User: The target is a DNA-binding phage zinc finger domain-containing protein from Pseudonocardiaceae, possibly just one domain of it.

Target sequence: MTPRQREEYRLSTYAEREQLREIAQTVPCPEPPLGCGRPADEPCVNRIGEPLKHMDHTSRLRRAQAAKDPS

Starting minibinder: HLFTKEELLRDRAVILDILDSPLIMRKVSEKDQERARRHLTNAIDRMLNSGKPYVSREQIFNAILNAAMVVLLPQGRSRDIIREEVRNYFDDHF

This is the structural model for those sequences.
């Protein structure tokens, strides 16, 4: 893969990444070990308290998506 | 960085959740996601059943990566991109 192809991939996924992070942060993160327990509107953190750089916890996103469609 | 078997058991669900990331499993069918999870589950079980007291951080990363590749490479996803995505998200967690 060329550097240009890598940048195009990063840009093509940027909006999706931000949307997923926005959705995840509508709910508090599940408790450790599956999540980090951070409240709504705050980003997820790793086990030493540093903010996750790439995505919030998958368990948090799952919780947020379930909350949008409870029926 | 080394994991005991106890730590691996404790973190099993987190390890599986890393694989299930919607950015890693983009446009992957539910059936294929389950297949990838089964591959990772089997790899974790092999690590737990080995005669060694510890599992390296890199062994766990490679187990996640290999499971992802089972379903992503046939879709024509770039190996380099899959590795980068899995590495970035894994390093965030561990």
């Amino acid at each position: 893969m060329t550097p240009r192809q890598r940048e195009e991939y990063r840009l093509s996924t940027y909006a999706e990444r931000e949307q997923l992070r926005e959705i995840a942060q509508t709910v508090p993160c599940p408790e450790p070990p599956l999540g980090c327990g951070r409240p709504a509107d705050e980003p997820c953190v790793n086990r030493i308290g540093e903010p996750l750089k790439h995505m919030d916890h998958t368990s948090r996103l799952r919780r947020a998506q379930a909350a949008k469609d409870p029926s | 960085h080394l994991f005991t078997k106890e730590e691996l058991l404790r973190d099993r669900a987190v390890i599986l959740d890393i694989l299930d990331s919607p950015l890693i499993m983009r446009k992957v069918s539910e059936k294929d996601q389950e297949r990838a999870r089964r591959h990772l589950t089997n790899a974790i079980d092999r690590m737990l059943n080995s005669g060694k007291p510890y599992v390296s951080r890199e062994q766990i990363f490679n187990a996640i990566l290999n499971a992802a590749m089972v379903v992503l490479l046939p879709q024509g996803r770039s190996r380099d991109i899959i590795r980068e995505e899995v590495r970035n998200y894994f390093d965030d967690h561990f």

Expert: Every structure and binding outcome here is computed rather than measured.

User: The starting design is the incumbent, the best so far. Its Val14, in helix 1, packs against the target's Pro33 and Leu34. Does V14I cost any binding?

Expert: No, predicted binding holds, and the incumbent stays. Ile14 rests on the same loop residues, so its extra methyl group apparently adds little.

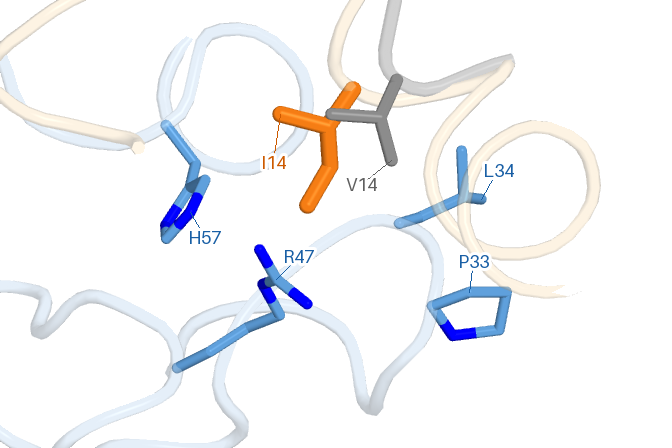
V14I beside the target's Pro33, Leu34, Arg47 and His57, with the old side chain gray, the new one orange and target residues blue. These views use one predicted model apiece and draw its polar contacts as dashes; the text counts only contacts that most of the models share.

User: The binder's loop residue Arg26 forms a salt bridge with the target's Glu16. Does R26K increase binding, decrease it or leave it unchanged?

Expert: It decreases predicted binding. Lys26 keeps the charge but only grazes the target's Tyr9, Thr13 and Glu16. Its shorter reach may suit this spot poorly.

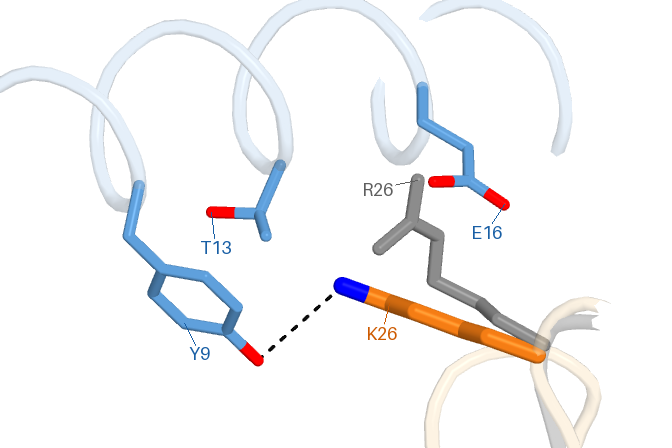
R26K with the target's Tyr9, Thr13 and Glu16.

User: The binder's Ala13 touches the target's Leu34. Its Asp92, in helix 4, packs on Leu52 and Lys53 and hydrogen-bonds to the backbone of Lys53 and His54. Is A13I+D92M likely to gain or lose affinity?

Expert: Likely to lose it. Ile13 still meets Leu34, while Met92 lies against the target's Leu52, Met55, Asp56 and His57 without those hydrogen bonds. Losing a carboxylate that grips the backbone is a plausible cause, though neither swap is tested alone.

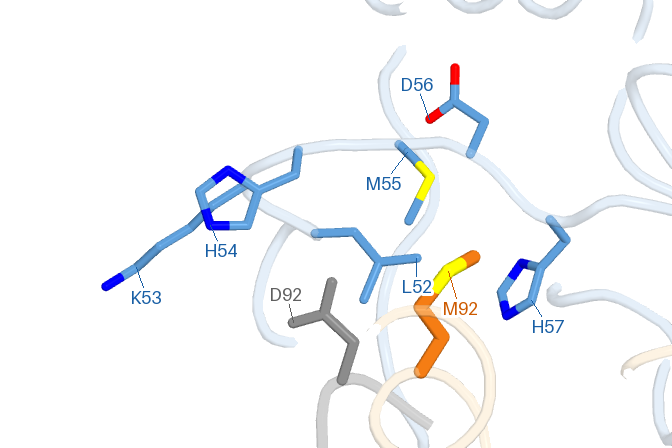
D92M with the target's Leu52 through His57.

User: The binder's Asp11 pairs with the target's Arg47. Its Glu85, in helix 4, pairs with Arg17 and both packs on and hydrogen-bonds to Tyr9. Is D11A+E85H bad news for binding?

Expert: Yes, very bad news in the prediction. The mutant has no reliable bound arrangement, so its contacts can't be read. Removing acids that face target arginines may be responsible, but the blame can't be divided.

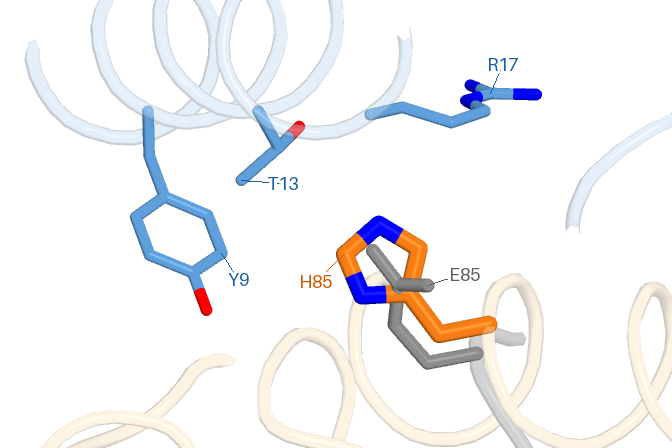
E85H with the target's Tyr9, Thr13 and Arg17.

User: The binder's loop residue Leu23 sits against the target's Glu16, Arg17, Leu20 and Met55, and its Glu84 pairs with Arg6. Is L23H+E84D neutral for binding?

Expert: Yes, neutral as modelled, so it isn't kept. His23 contacts the target's Thr13, Arg17 and Met55, and the shorter Asp84 still reaches Arg6. Both positions seem to allow some variation.

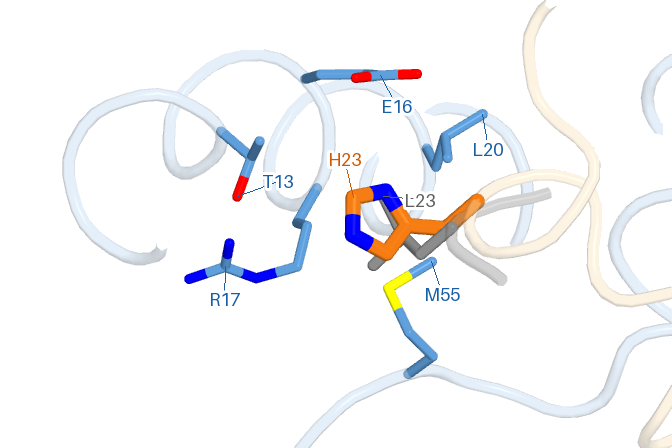
L23H with the target's Thr13, Glu16, Arg17, Leu20 and Met55.

User: Back to the binder's Glu85, which engages the target's Tyr9 and Arg17. True or false: relative to the incumbent, E85Q would favor binding.

Expert: False; predicted binding is essentially unaffected. Gln85 keeps the hydrogen bond to Tyr9 and gives up the salt bridge, which suggests the charge is dispensable. The earlier collapse may therefore involve losing Asp11, introducing histidine, or both.

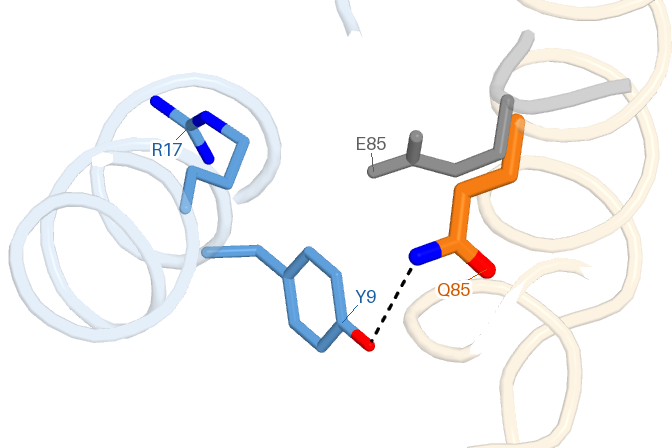
E85Q with the target's Tyr9 and Arg17.

User: The binder's Asp17, in helix 1, pairs with the target's Arg62, packs on Thr58 and hydrogen-bonds to it through its own backbone. Does D17I cost anything?

Expert: Yes, the model shows weaker binding. Ile17 packs on the target's Thr58 and Ser59 but makes neither polar interaction. The binder's Asp20 takes over the pairing with Arg62, apparently without making up the loss.

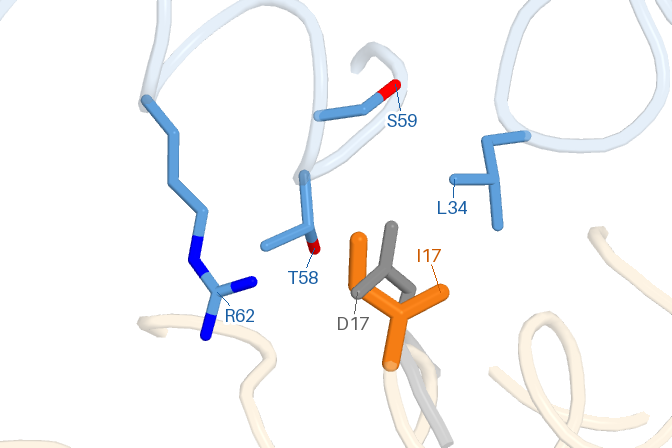
D17I with the target's Leu34, Thr58, Ser59 and Arg62.

User: The binder's Asn88, in helix 4, rests on the target's His54. How would you classify binding after N88G: increased, decreased or unchanged?

Expert: Decreased, by prediction. Gly88 hardly reaches His54. Removing the side chain probably leaves a gap, and glycine may also loosen the helix.

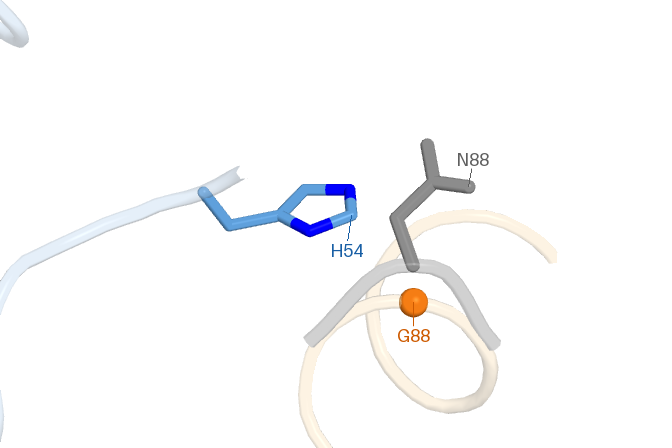
N88G with the target's His54.

User: The binder's Leu23 covers the target's patch around Leu20 and Met55, and its Glu85 meets Tyr9 and Arg17. Is L23M+E85R likely to gain or lose affinity?

Expert: Likely neither, so the incumbent stands. Met23 keeps leucine's contacts and adds the target's Thr13. Arg85 packs on Tyr9 and hydrogen-bonds to both it and Thr13. Even reversed charge is tolerated in this pairing, perhaps because the bond to Tyr9 survives.

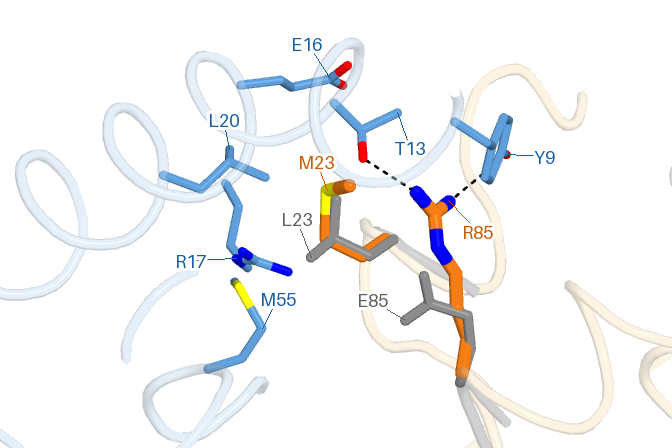
L23M+E85R with the target's Tyr9, Thr13, Glu16, Arg17, Leu20 and Met55.

User: The binder's Asp20, in helix 1, only brushes the target's Thr58. Is D20Y bad news?

Expert: Yes, it is expected to weaken binding. Tyr20 gets no better hold on Thr58, and the binder's Leu23 slips off the target's Leu20. Losing an acid near the target's Arg62 might matter, but the contacts don't settle it.

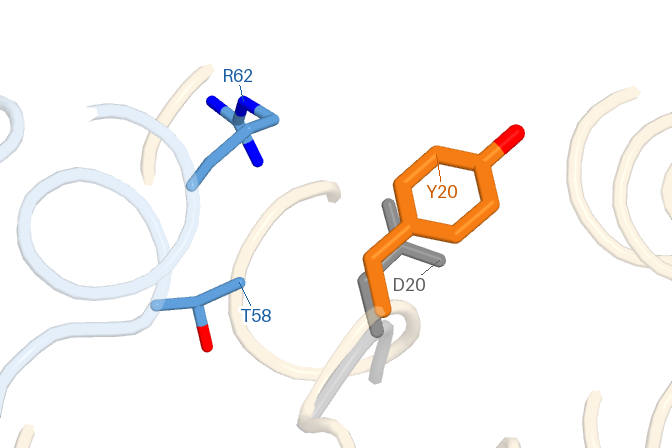
D20Y with the target's Thr58 and Arg62.

User: Again the binder's Val14, which packs on the target's Pro33 and Leu34. Is V14L a neutral change?

Expert: No, it is predicted to be beneficial, and this mutant becomes the incumbent. Leu14 only skims the target's Pro33, Leu34, Arg47 and His57, while the binder's Glu84 gains a salt bridge with the target's Arg10. Tighter packing at position 14 doesn't explain the gain; a small shift in how the binder sits might.

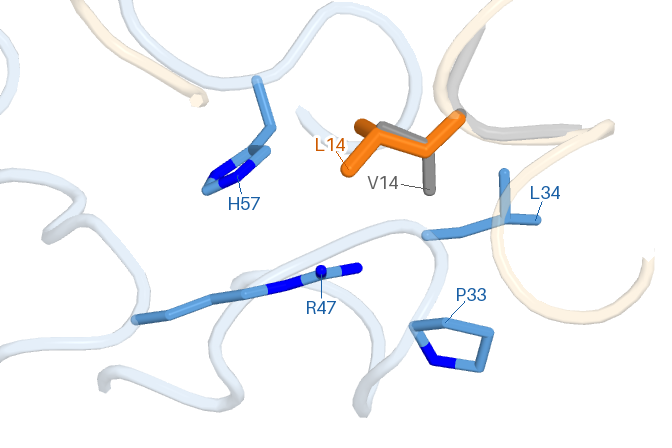
V14L with the target's Pro33, Leu34, Arg47 and His57.

User: In this incumbent, the binder's Arg10 lies near the target's like-charged Arg47, and its Leu23 packs on Arg17. True or false: R10E+L23M would favor binding.

Expert: False; computed binding stays about level, and neither swap is kept. Glu10 just grazes the target's Pro33 and forms no bridge to Arg47. Met23 spreads across Thr13, Glu16, Arg17, Leu20 and Met55, but the binder's Tyr89 loses its hydrogen bonds to the backbone of the target's Asp56 and Thr58. Gains and losses may cancel.

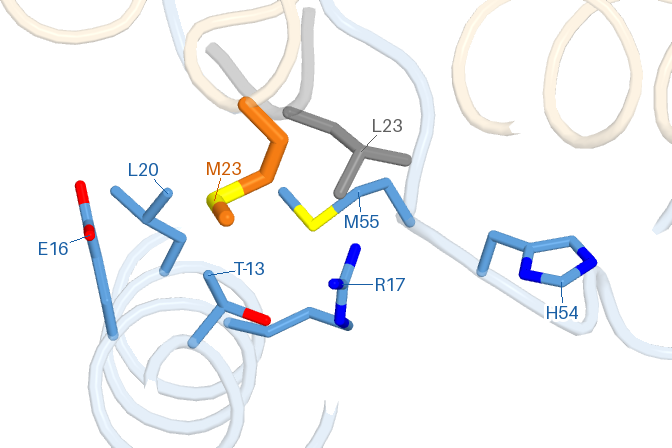
L23M with the target's Thr13, Glu16, Arg17, Leu20, His54 and Met55.

User: The binder's Arg26 now hydrogen-bonds to the target's Tyr9 and packs on it and Glu16. Its His93, in helix 4, lightly touches Leu52 and His57. Does R26M+H93Q cost any binding?

Expert: No, modelled binding holds, and the incumbent remains. Met26 is almost out of contact, while Gln93 hydrogen-bonds to the target's His57. That bond may offset the loss, or Arg26 may matter less in this design than in the starting one.

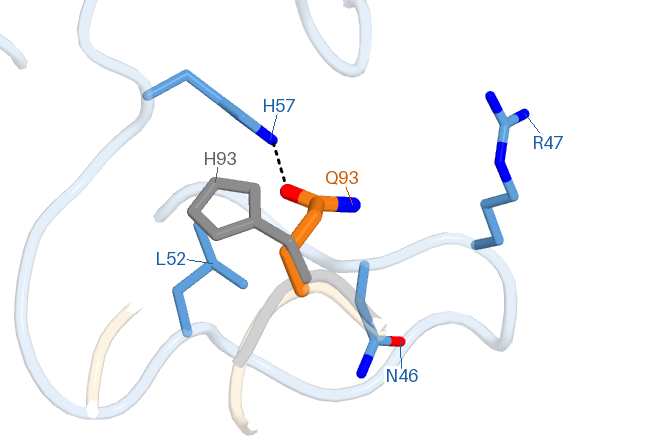
H93Q with the target's Asn46, Arg47, Leu52 and His57.

User: The binder's Asp17 still engages the target's Thr58 and Arg62. With D17A, is binding increased, decreased or unchanged?

Expert: Decreased in the prediction. Ala17 scarcely meets Thr58, and the binder's Asp20 again picks up Arg62. Since small and bulky nonpolar residues both fare worse, the carboxylate is probably what this position needs.

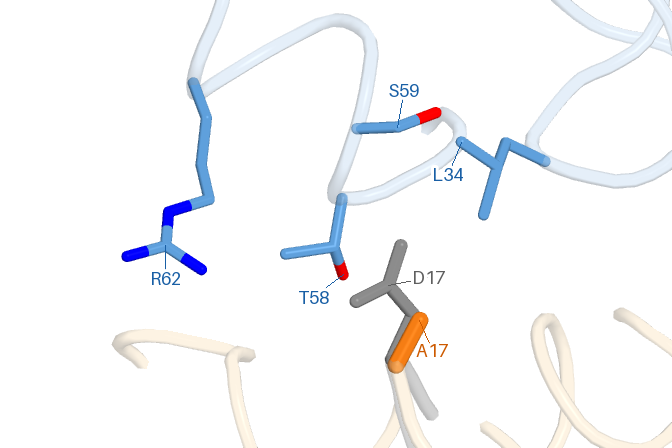
D17A with the target's Leu34, Thr58, Ser59 and Arg62.

User: The binder's last residue, Phe94, makes only glancing contact with the target's Arg47. Is F94Y likely to gain or lose affinity?

Expert: Likely to lose it, even though Tyr94 packs on Arg47. Elsewhere the binder's Glu84 loses its bridge to the target's Arg10, and its Tyr89 loses a bond to the backbone of Thr58. Level mutants lose those too, so the cause is unclear.

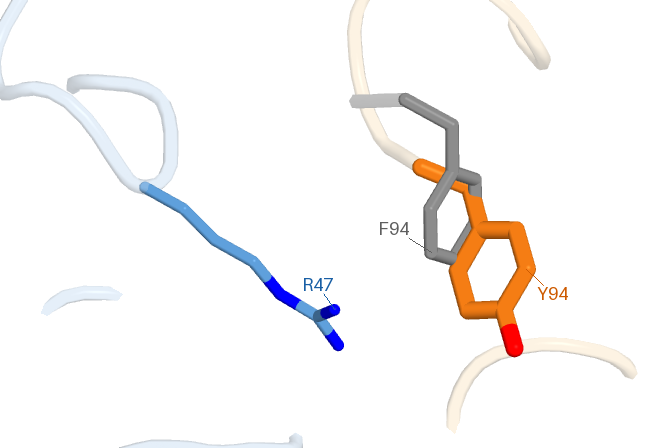
F94Y with the target's Arg47.

User: The binder's loop residue Pro22 nestles against the target's Leu20 and Leu61. Is P22F bad news?

Expert: Yes, predicted binding falls sharply, and no trustworthy complex emerges. Proline probably both shapes the loop and fits snugly against these leucines, whereas phenylalanine would free the backbone and could crowd the site.

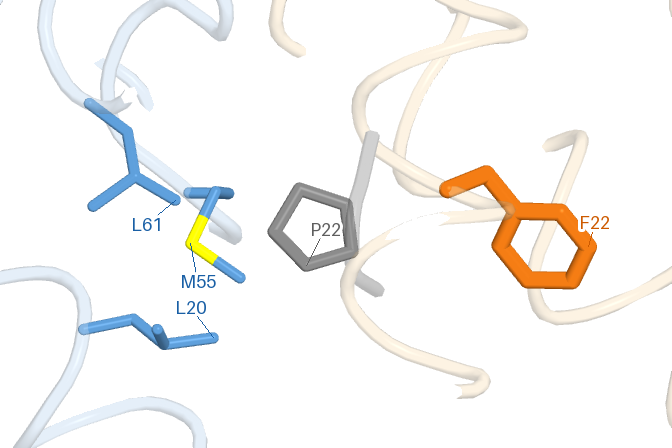
P22F, laid onto the earlier design's pose, with the target's Leu20, Met55 and Leu61.

User: The binder's Leu14 skims the target's Pro33, Leu34, Arg47 and His57. Is L14G neutral?

Expert: No, it improves predicted binding and gives a new incumbent. Gly14 only brushes Leu34, but the binder's Arg10 now packs on the target's Pro33, and its Asp20 pairs with Arg62. Some polar contacts go, including the binder's Glu85 bridge to Arg17. Both leucine and glycine do better than valine while packing less here, so helix 1 may settle better without close contact at this position.

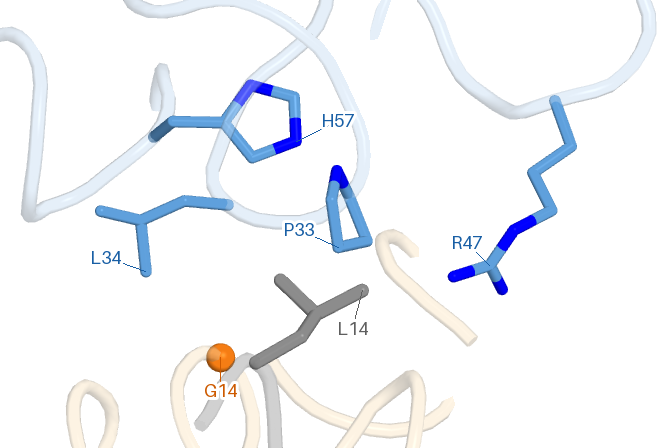
L14G with the target's Pro33, Leu34, Arg47 and His57.

User: The binder's Leu23 now packs on the target's Glu16, Arg17, Leu20 and Met55, and its Asp80, in helix 4, barely reaches Met1. True or false: L23F+D80L would favor binding over the incumbent.

Expert: True, as predicted, and both swaps are kept. Phe23 covers the same patch, while Leu80 stays at the fringe near Met1. The binder's Asp17 regains its backbone hydrogen bond to Thr58, and its Glu85 regains the bridge to Arg17. A broad nonpolar ring may fill the patch better, but neither swap can be credited alone.

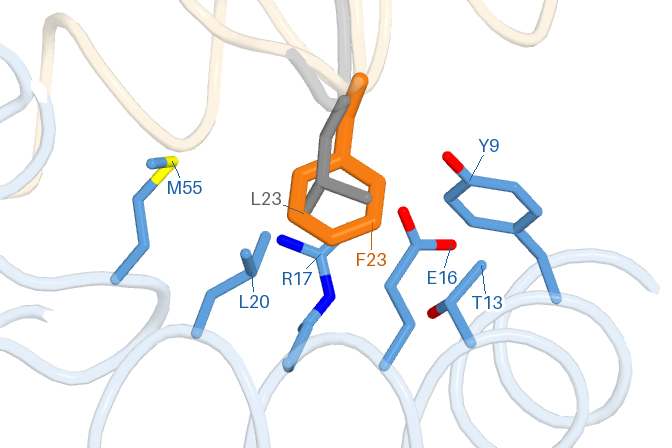
L23F with the target's Tyr9, Thr13, Glu16, Arg17, Leu20 and Met55.

User: Which design is best overall?

Expert: That last mutant, which is V14G+L23F+D80L relative to the start. It is predicted to bind far better than the starting design, and its interface is modelled with confidence.

Final sequence: HLFTKEELLRDRAGILDILDSPFIMRKVSEKDQERARRHLTNAIDRMLNSGKPYVSREQIFNAILNAAMVVLLPQGRSRLIIREEVRNYFDDHF

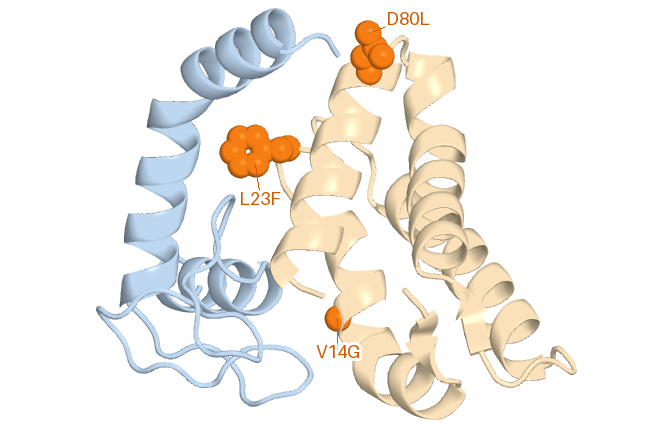
The final complex, with the target pale blue, the binder pale orange and side chains that differ from the start as orange spheres.

User: What does this target want from a binder?

Expert: The predictions favor a nonpolar loop contact flanked by polar helices. In the binder's loop, Pro22 fits against the target's Leu20 and Leu61, and a large side chain at 23, phenylalanine in the best design, covers Leu20 and Met55.

In helix 1, they favor Asp17 and Asp20 facing the target's Arg62, and little or no packing from position 14. The binder's Asp11 pairs with Arg47, though its contribution is never isolated.

In helix 4, the best design uses Asn88 against the target's His54, Tyr89 against Met55 and Thr58, and Asp92 on the backbone of Lys53 and His54. It also has an acid at 84 for the target's Arg6, and a hydrogen-bonding side chain at 85 for Tyr9, where charge seems optional.

The predictions most strongly disfavor P22F and D11A+E85H. They also count against nonpolar residues at 17, tyrosine at 20 or 94, lysine at 26, glycine at 88, and A13I+D92M.